# Redesigning a nanobody against a SnoaL-like protein

Target, a SnoaL-like protein from the Rhizobium/Agrobacterium group: MAYRQPQNLQVIRPVQVLPETIDDFFTALNDEDLAGVVRGFASDAVINDQMQELSGIEEIIGWAEQDIIGFHVRAAILDTRLRPSGAIVSAKITGDFNAPGLPEPLIMLFYFVLSDNLIDQLIILRSGV

Starting nanobody, numbered sequentially along its chain: EVQLLESGGGEVQPGGSLRLSCAASGFTISGYTISWYRQAPGKQREWVSTILRDDDTFYAESVKGRFTISRDNAKNTLYLQMSSLRAEDTAVYYCAKMQPRDKDSPHRFEFYWGQGTLVTVKP

Predicted structure:
Amino acid sequence: MAYRQPQNLQVIRPVQVLPETIDDFFTALNDEDLAGVVRGFASDAVINDQMQELSGIEEIIGWAEQDIIGFHVRAAILDTRLRPSGAIVSAKITGDFNAPGLPEPLIMLFYFVLSDNLIDQLIILRSGV
Amino acid sequence: EVQLLESGGGEVQPGGSLRLSCAASGFTISGYTISWYRQAPGKQREWVSTILRDDDTFYAESVKGRFTISRDNAKNTLYLQMSSLRAEDTAVYYCAKMQPRDKDSPHRFEFYWGQGTLVTVKP
Repeated sequence: MAYRQPQNLQVIRPVQVLPETIDDFFTALNDEDLAGVVRGFASDAVINDQMQELSGIEEIIGWAEQDIIGFHVRAAILDTRLRPSGAIVSAKITGDFNAPGLPEPLIMLFYFVLSDNLIDQLIILRSGV
Repeated sequence: EVQLLESGGGEVQPGGSLRLSCAASGFTISGYTISWYRQAPGKQREWVSTILRDDDTFYAESVKGRFTISRDNAKNTLYLQMSSLRAEDTAVYYCAKMQPRDKDSPHRFEFYWGQGTLVTVKP
């Protein structure tokens, strides 16, 4: 039984139509708009940022303020794959974080699940792992 | 040294109002996100409200529409205006400021806390 690479190696869609909620999230992130980043989330939303879980608006505020805005994070969207209830977004990430061993460029995958046009779940993972 | 001193608590009848104050020292309140928490007897401390450094506000569902967070930058003081008070609002109220994050403890939110001020809503 032969292993096959995922379909994303065959189809790349550079022109993207993101749900407004997801587009607004990246716009707010790139503008360092703390309230804008938080406002896209459902009140009971969950973020898993590289295996670390944050639950509810209070914890999401802390994450957005310290881990996103506080490090001046920027995301340049490279690819988008729409899903029935969200999207998977690949982005080049830059910021003032100083972690040794990070690849250059740093590519992260953002797995969004939407409910009622709000982010219900967000999983962030490093690409290629 | 960061210090937070709450005041304004007391006894009130159901449906009444109180304004809590949190005098801050050791930092300038206008530059920071600041929160209110409360702890009722026998319960865990729970989040009540947050004002962001850009003055946007967020509220727990249990207090939305009844409580208003604000600050007076000239007095370096945070406020919580509470109205339509209910018995379940009885708690010690704390203001809190997040400490700078330790890079070796990701997603751990440590806070500077005040001493608290007791609010009692009579049954």

All structures and binding outcomes here were predicted by computation, not measured.

## CDR2 and CDR3

In round 1, the binder with L52→V, D54→I and H107→W was predicted to bind far less avidly than the starting design, which remained the incumbent. Binder L52 had rested against target L34 and A35, D54 had faced the like charge of target D33, and H107 had hydrogen-bonded to target D67. Shortening the leucine or enlarging the histidine may have spoiled the fit, but no reliable complex emerged to show how.

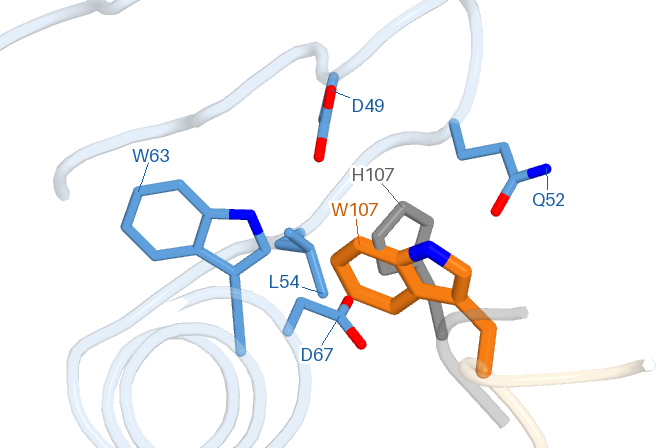
H107→W, overlaid on the earlier pose, with the old side chain gray, the new one orange, and target D49, Q52, L54, W63 and D67 blue. Dashes in these pictures mark polar contacts in a single prediction; the text counts only contacts that most of the models share.

Round 2 examined M98→F, P106→D and H107→E. Predicted binding was greatly diminished. Binder M98 had lain against target G62 and Q66, and P106 had grazed target Q52. The variant could not be placed with confidence, although glutamate at 107 would plausibly be repelled by target D49 and D67.

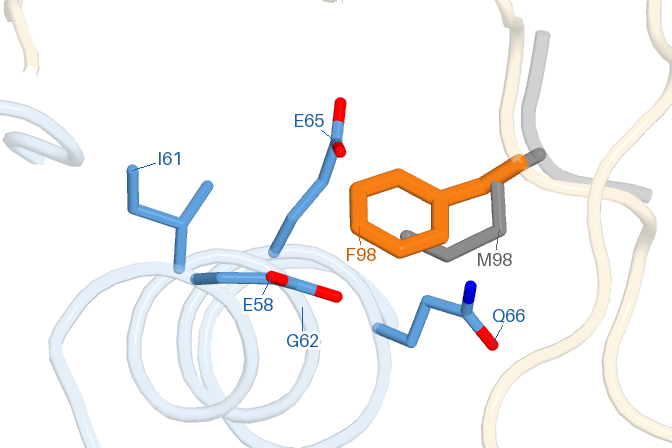
M98→F beside target I61, G62, E65 and Q66.

With D56→Y, F58→D and P106→M, the round 3 binder was predicted to grip the target far worse. Binder D56 had touched target A35, while F58 had covered a nonpolar patch of target A35, V38, I57 and I61. Burying a carboxylate there would be costly, making F58→D a likely culprit, though the variant gave no dependable pose.

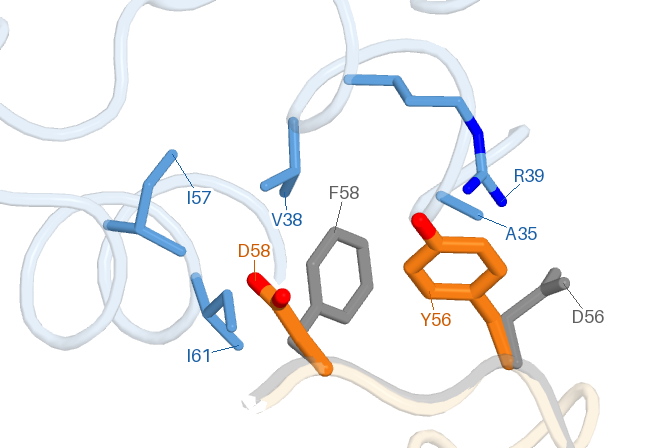
F58→D and D56→Y, overlaid on the earlier pose, with target A35, V38, R39, I57 and I61.

When H107→W and F109→S were applied in round 4, predicted binding went down. Binder H107 had met target D49, Q52 and D67, and F109 had leaned on target L54, E59 and G62. Neither replacement held a contact, serine presumably being too small to stand in for a ring. New packing of binder L52 against target I61, and F58 against target R39, did not compensate.

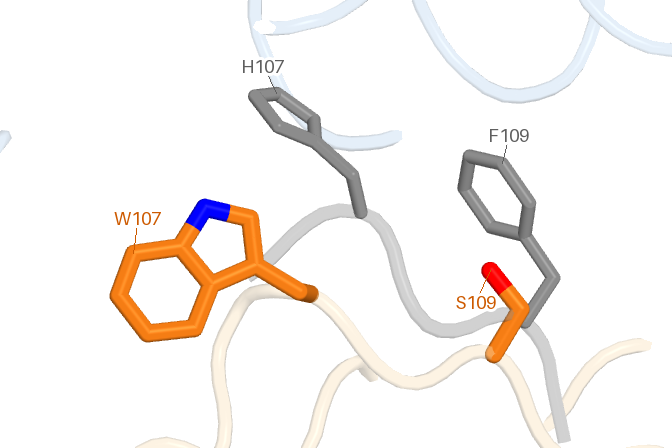
H107→W and F109→S, with the old binder overlaid on the new pose.

In round 5, modelling suggested that D56→S, P100→K and H107→R left affinity higher than before. Binder S56 only grazed target A35, K100 lost the proline's light touch on target Q66, and R107 kept none of the histidine's contacts, so the contacts did not explain the gain. Each substitution made the binder more positive, which may have suited this acidic site. All three passed into the new incumbent.

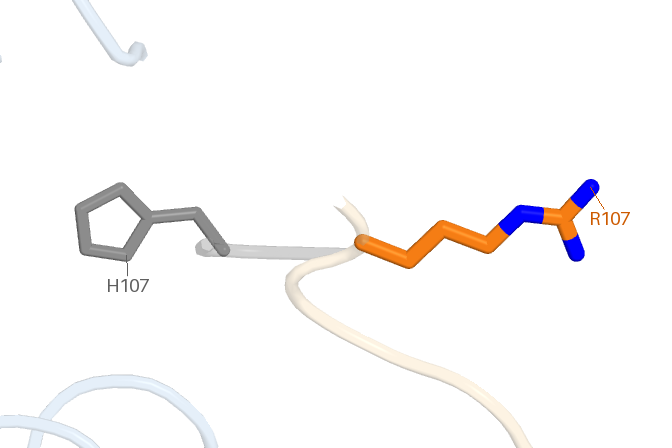
H107→R, with the old binder overlaid on the new pose.

## The target helices and the edge of the site

In round 6, the binder with S56→D, M98→F and K103→P was expected to bind far less avidly than the incumbent. Binder D56 formed a salt bridge with target R39, and P103 touched target F71 as the lysine had. F98 kept the methionine's contact with target G62 but lost target Q66, perhaps because a rigid ring followed the helix less well than a flexible chain.

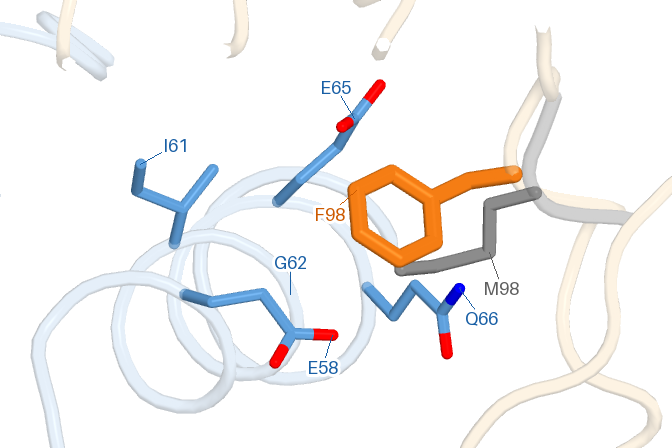
M98→F with target E58, I61, G62, E65 and Q66.

Round 7 examined I34→M, P106→N and F111→N. Predicted binding was enhanced, and this variant became the incumbent. Binder position 34 made no lasting contact before or after, N106 now brushed target Q52, and N111 gave up a glancing contact with target E58. Elsewhere, binder F109 exchanged target L54 for Q66, which binder M98 and Q99 released. These shifts offered no clear explanation.

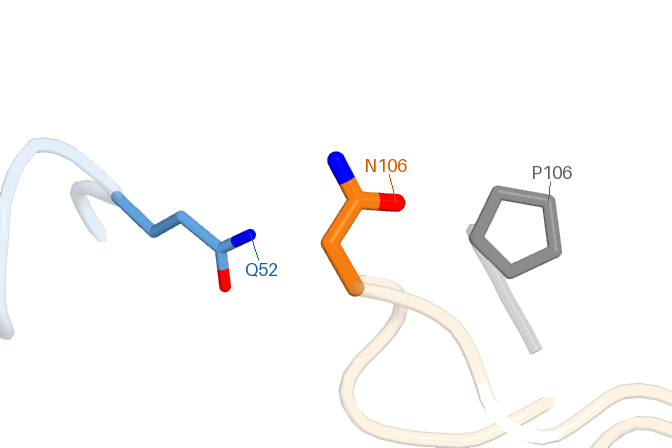
P106→N beside target Q52.

With S56→D and N106→S, the round 8 binder gripped far worse in the prediction. Binder D56 again packed against target A35 and paired with target R39, both of which serine had only skimmed. Meanwhile S106 lost the touch on target Q52, and F109 left target Q66. An attractive-looking salt bridge was thus no guarantee of improvement.

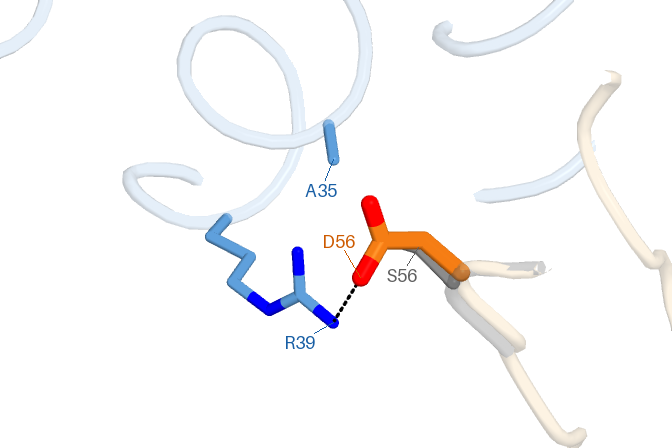
S56→D beside target A35 and R39.

When S56→G, D104→Y and R108→T were applied in round 9, computed binding fell sharply. Binder G56 still grazed target A35, and Y104 newly brushed target N98 and A99. R108 had stretched across target Q52, L54 and W63, contacts that the short threonine lost. That loss may have contributed, as may glycine's greater backbone freedom.

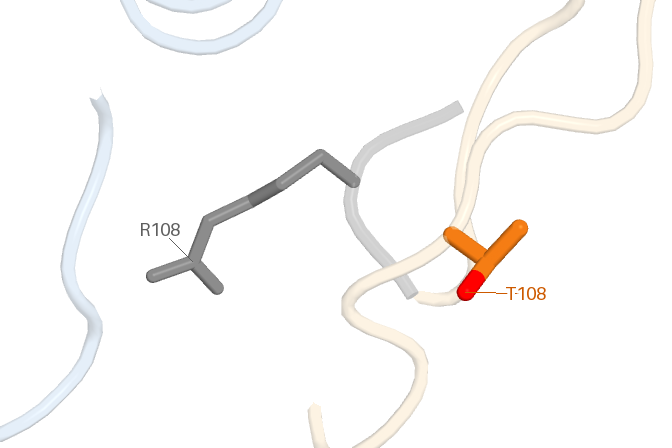
R108→T, with the old binder overlaid on the new pose.

In round 10, the model suggested that D54→L, R108→A and F109→M left affinity much lower than before. Leucine removed the like-charge pairing with target D33, but alanine lost the arginine's packing, and methionine lost the ring's hold on target G62 and Q66. The binder shifted on the target, consistent with R108 and F109 helping to seat CDR3.

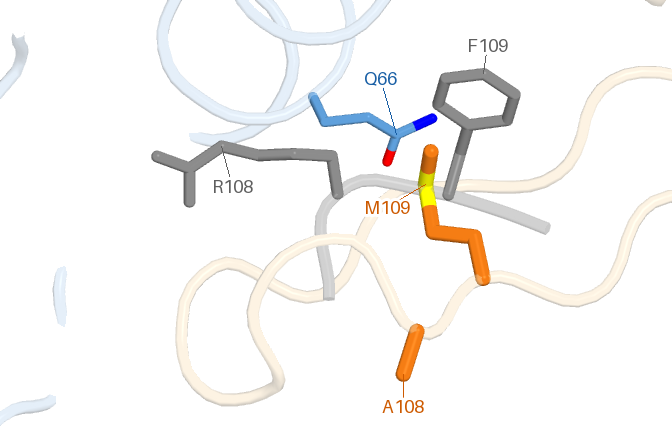
R108→A and F109→M near target Q66, with the old binder overlaid on the new pose.

## Loop contacts and their neighbours

In round 11, the binder with L52→V and D54→N was predicted to bind far less avidly than the incumbent. No trustworthy complex was obtained. Asparagine should have eased repulsion from target D33, so either valine fell short of target L34 and A35, or binder D54 had a role that its contacts did not reveal.

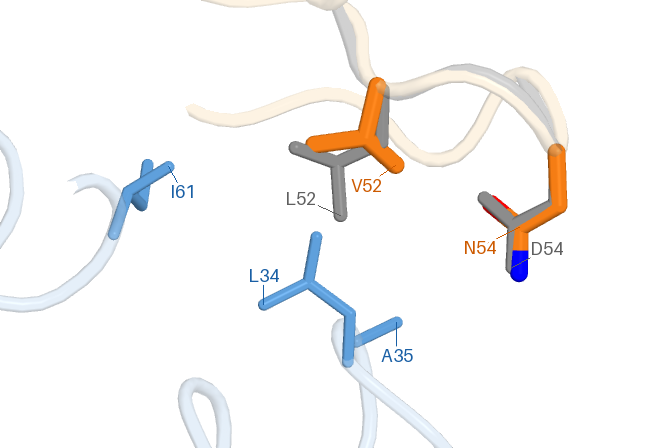
L52→V and D54→N, overlaid on the earlier pose, with target L34, A35 and I61.

Round 12 examined M98→F and R107→H. Modelled binding was diminished. Binder M98 had touched target G62 and E65, whereas F98 kept only the latter, and F109 lost target Q66. Neither residue at binder position 107 held a contact, so any effect there was probably indirect, perhaps through charge.

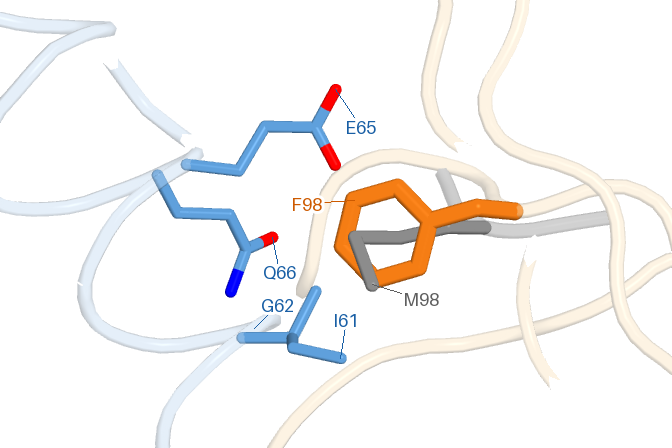
M98→F with target I61, G62, E65 and Q66.

With D55→G and K103→P, the round 13 binder was predicted to grip better, and it became the incumbent. Neither position steadily touched the target before or after, although binder Q99 regained its backbone hydrogen bond to target Q66. Glycine permits unusual turns and proline restricts the backbone, so the pair may have acted through loop shape. Their contributions could not be separated.

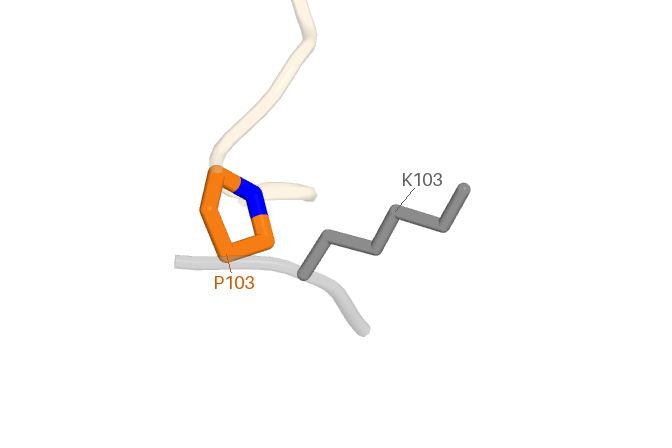
K103→P in the binder.

When T50→I, L52→D and R108→K were applied in round 14, predicted binding dropped steeply. Binder T50 had rested on target I61, L52 on target L34 and A35, and R108 on target L54. Aspartate at 52 seemed the poorest match for such nonpolar partners, but without a credible pose this remained an inference.

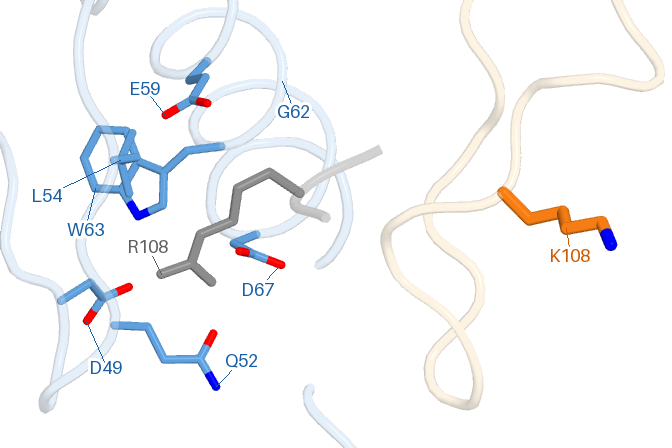
R108→K, overlaid on the earlier pose, with target residues including Q52, L54 and W63.

In round 15, modelling suggested that S56→D, M98→F and Q99→E left affinity far lower than before. Binder D56 paired with target R39, and F98 retained target G62 and E65, so lost packing could not explain every setback involving M98→F. Binder E99 lost the backbone hydrogen bond to target Q66 and, like D56, added negative charge against an acidic target.

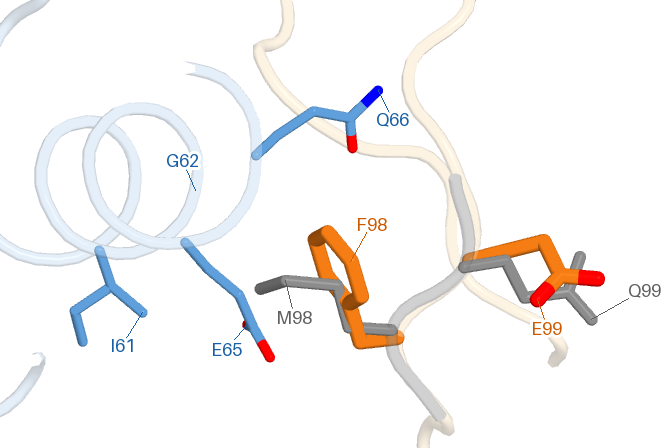
M98→F and Q99→E beside target I61, G62, E65 and Q66.

In round 16, the binder with S56→D, R107→H and E110→L was expected to bind much less avidly than the incumbent. Binder D56 again bridged to target R39, which F58 now touched too, while positions 107 and 110 remained without stable contacts. The contacts did not account for the decline, and net charge seemed insufficient, since E110→L removed an acid.

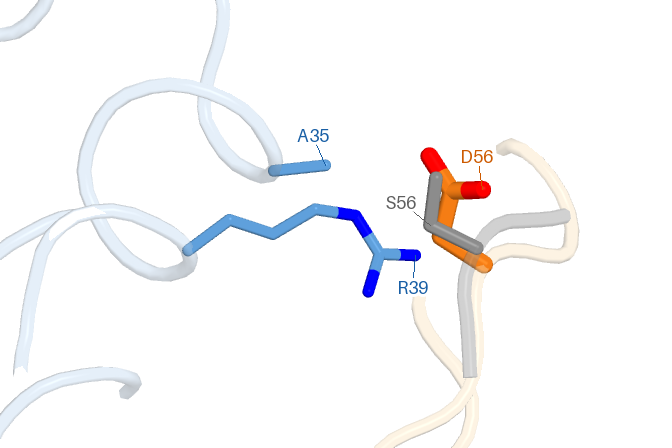
S56→D with target A35 and R39.

Round 17 examined D54→K, F58→K and R101→N. Predicted binding was greatly diminished, and no convincing complex formed. Lysine at binder position 54 might have complemented target D33. However, K58 put a charge where the ring had covered a nonpolar patch, and N101 could not reproduce the arginine's salt bridge with target D67.

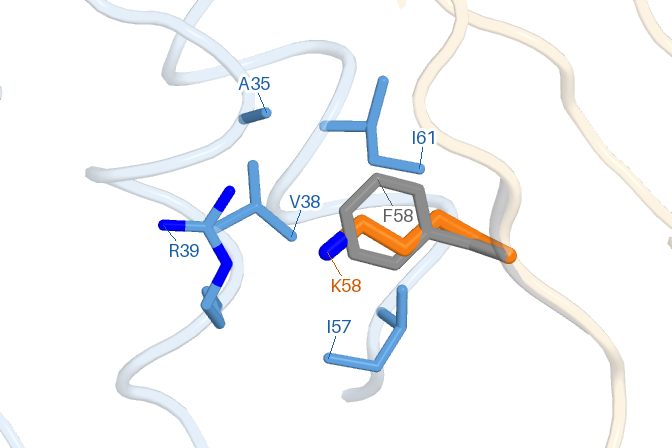
F58→K, overlaid on the earlier pose, with target A35, V38, R39, I57 and I61.

## The whole interface

The best design, from round 13, carried I34→M, D55→G, D56→S, P100→K, K103→P, P106→N, H107→R and F111→N. It was predicted to bind far better than the starting design, with a confidently modelled interface.

Final sequence: EVQLLESGGGEVQPGGSLRLSCAASGFTISGYTMSWYRQAPGKQREWVSTILRDGSTFYAESVKGRFTISRDNAKNTLYLQMSSLRAEDTAVYYCAKMQKRDPDSNRRFENYWGQGTLVTVKP

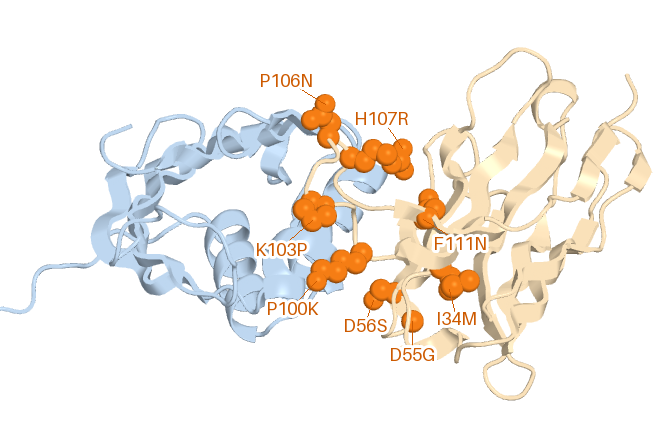
The final complex, with the target pale blue, the binder pale orange, and side chains that differ from the start as orange spheres.

The predictions favored keeping the central contacts and changing their surroundings. Aromatic F58, aliphatic L52, and T50 and W47 of the binder covered the nonpolar surface of target L34, A35, V38, I57 and I61. In CDR3, flexible M98 and aromatic F109 lay against the target helix around G62, while the long R108 reached target L54.

Polar contacts completed the site. Binder Q99 and R101 made backbone hydrogen bonds to target Q66, and positive R101 paired with target D67. Binder T33, Y37 and E61 hydrogen-bonded to target E65, E58 and S43, respectively, though like W47 they were never varied.

At the binder's periphery, the predictions favored serine at 56, arginine at 107, and glycine at 55 together with proline at 103. They disfavored designs that shortened L52, put a charge at 58, placed phenylalanine at 98, replaced R108 or F109, or restored D56 despite its salt bridge. No design replacing D54 improved, even with target D33 nearby. Because every round combined substitutions, these preferences were inferred from combinations and not established for any single position.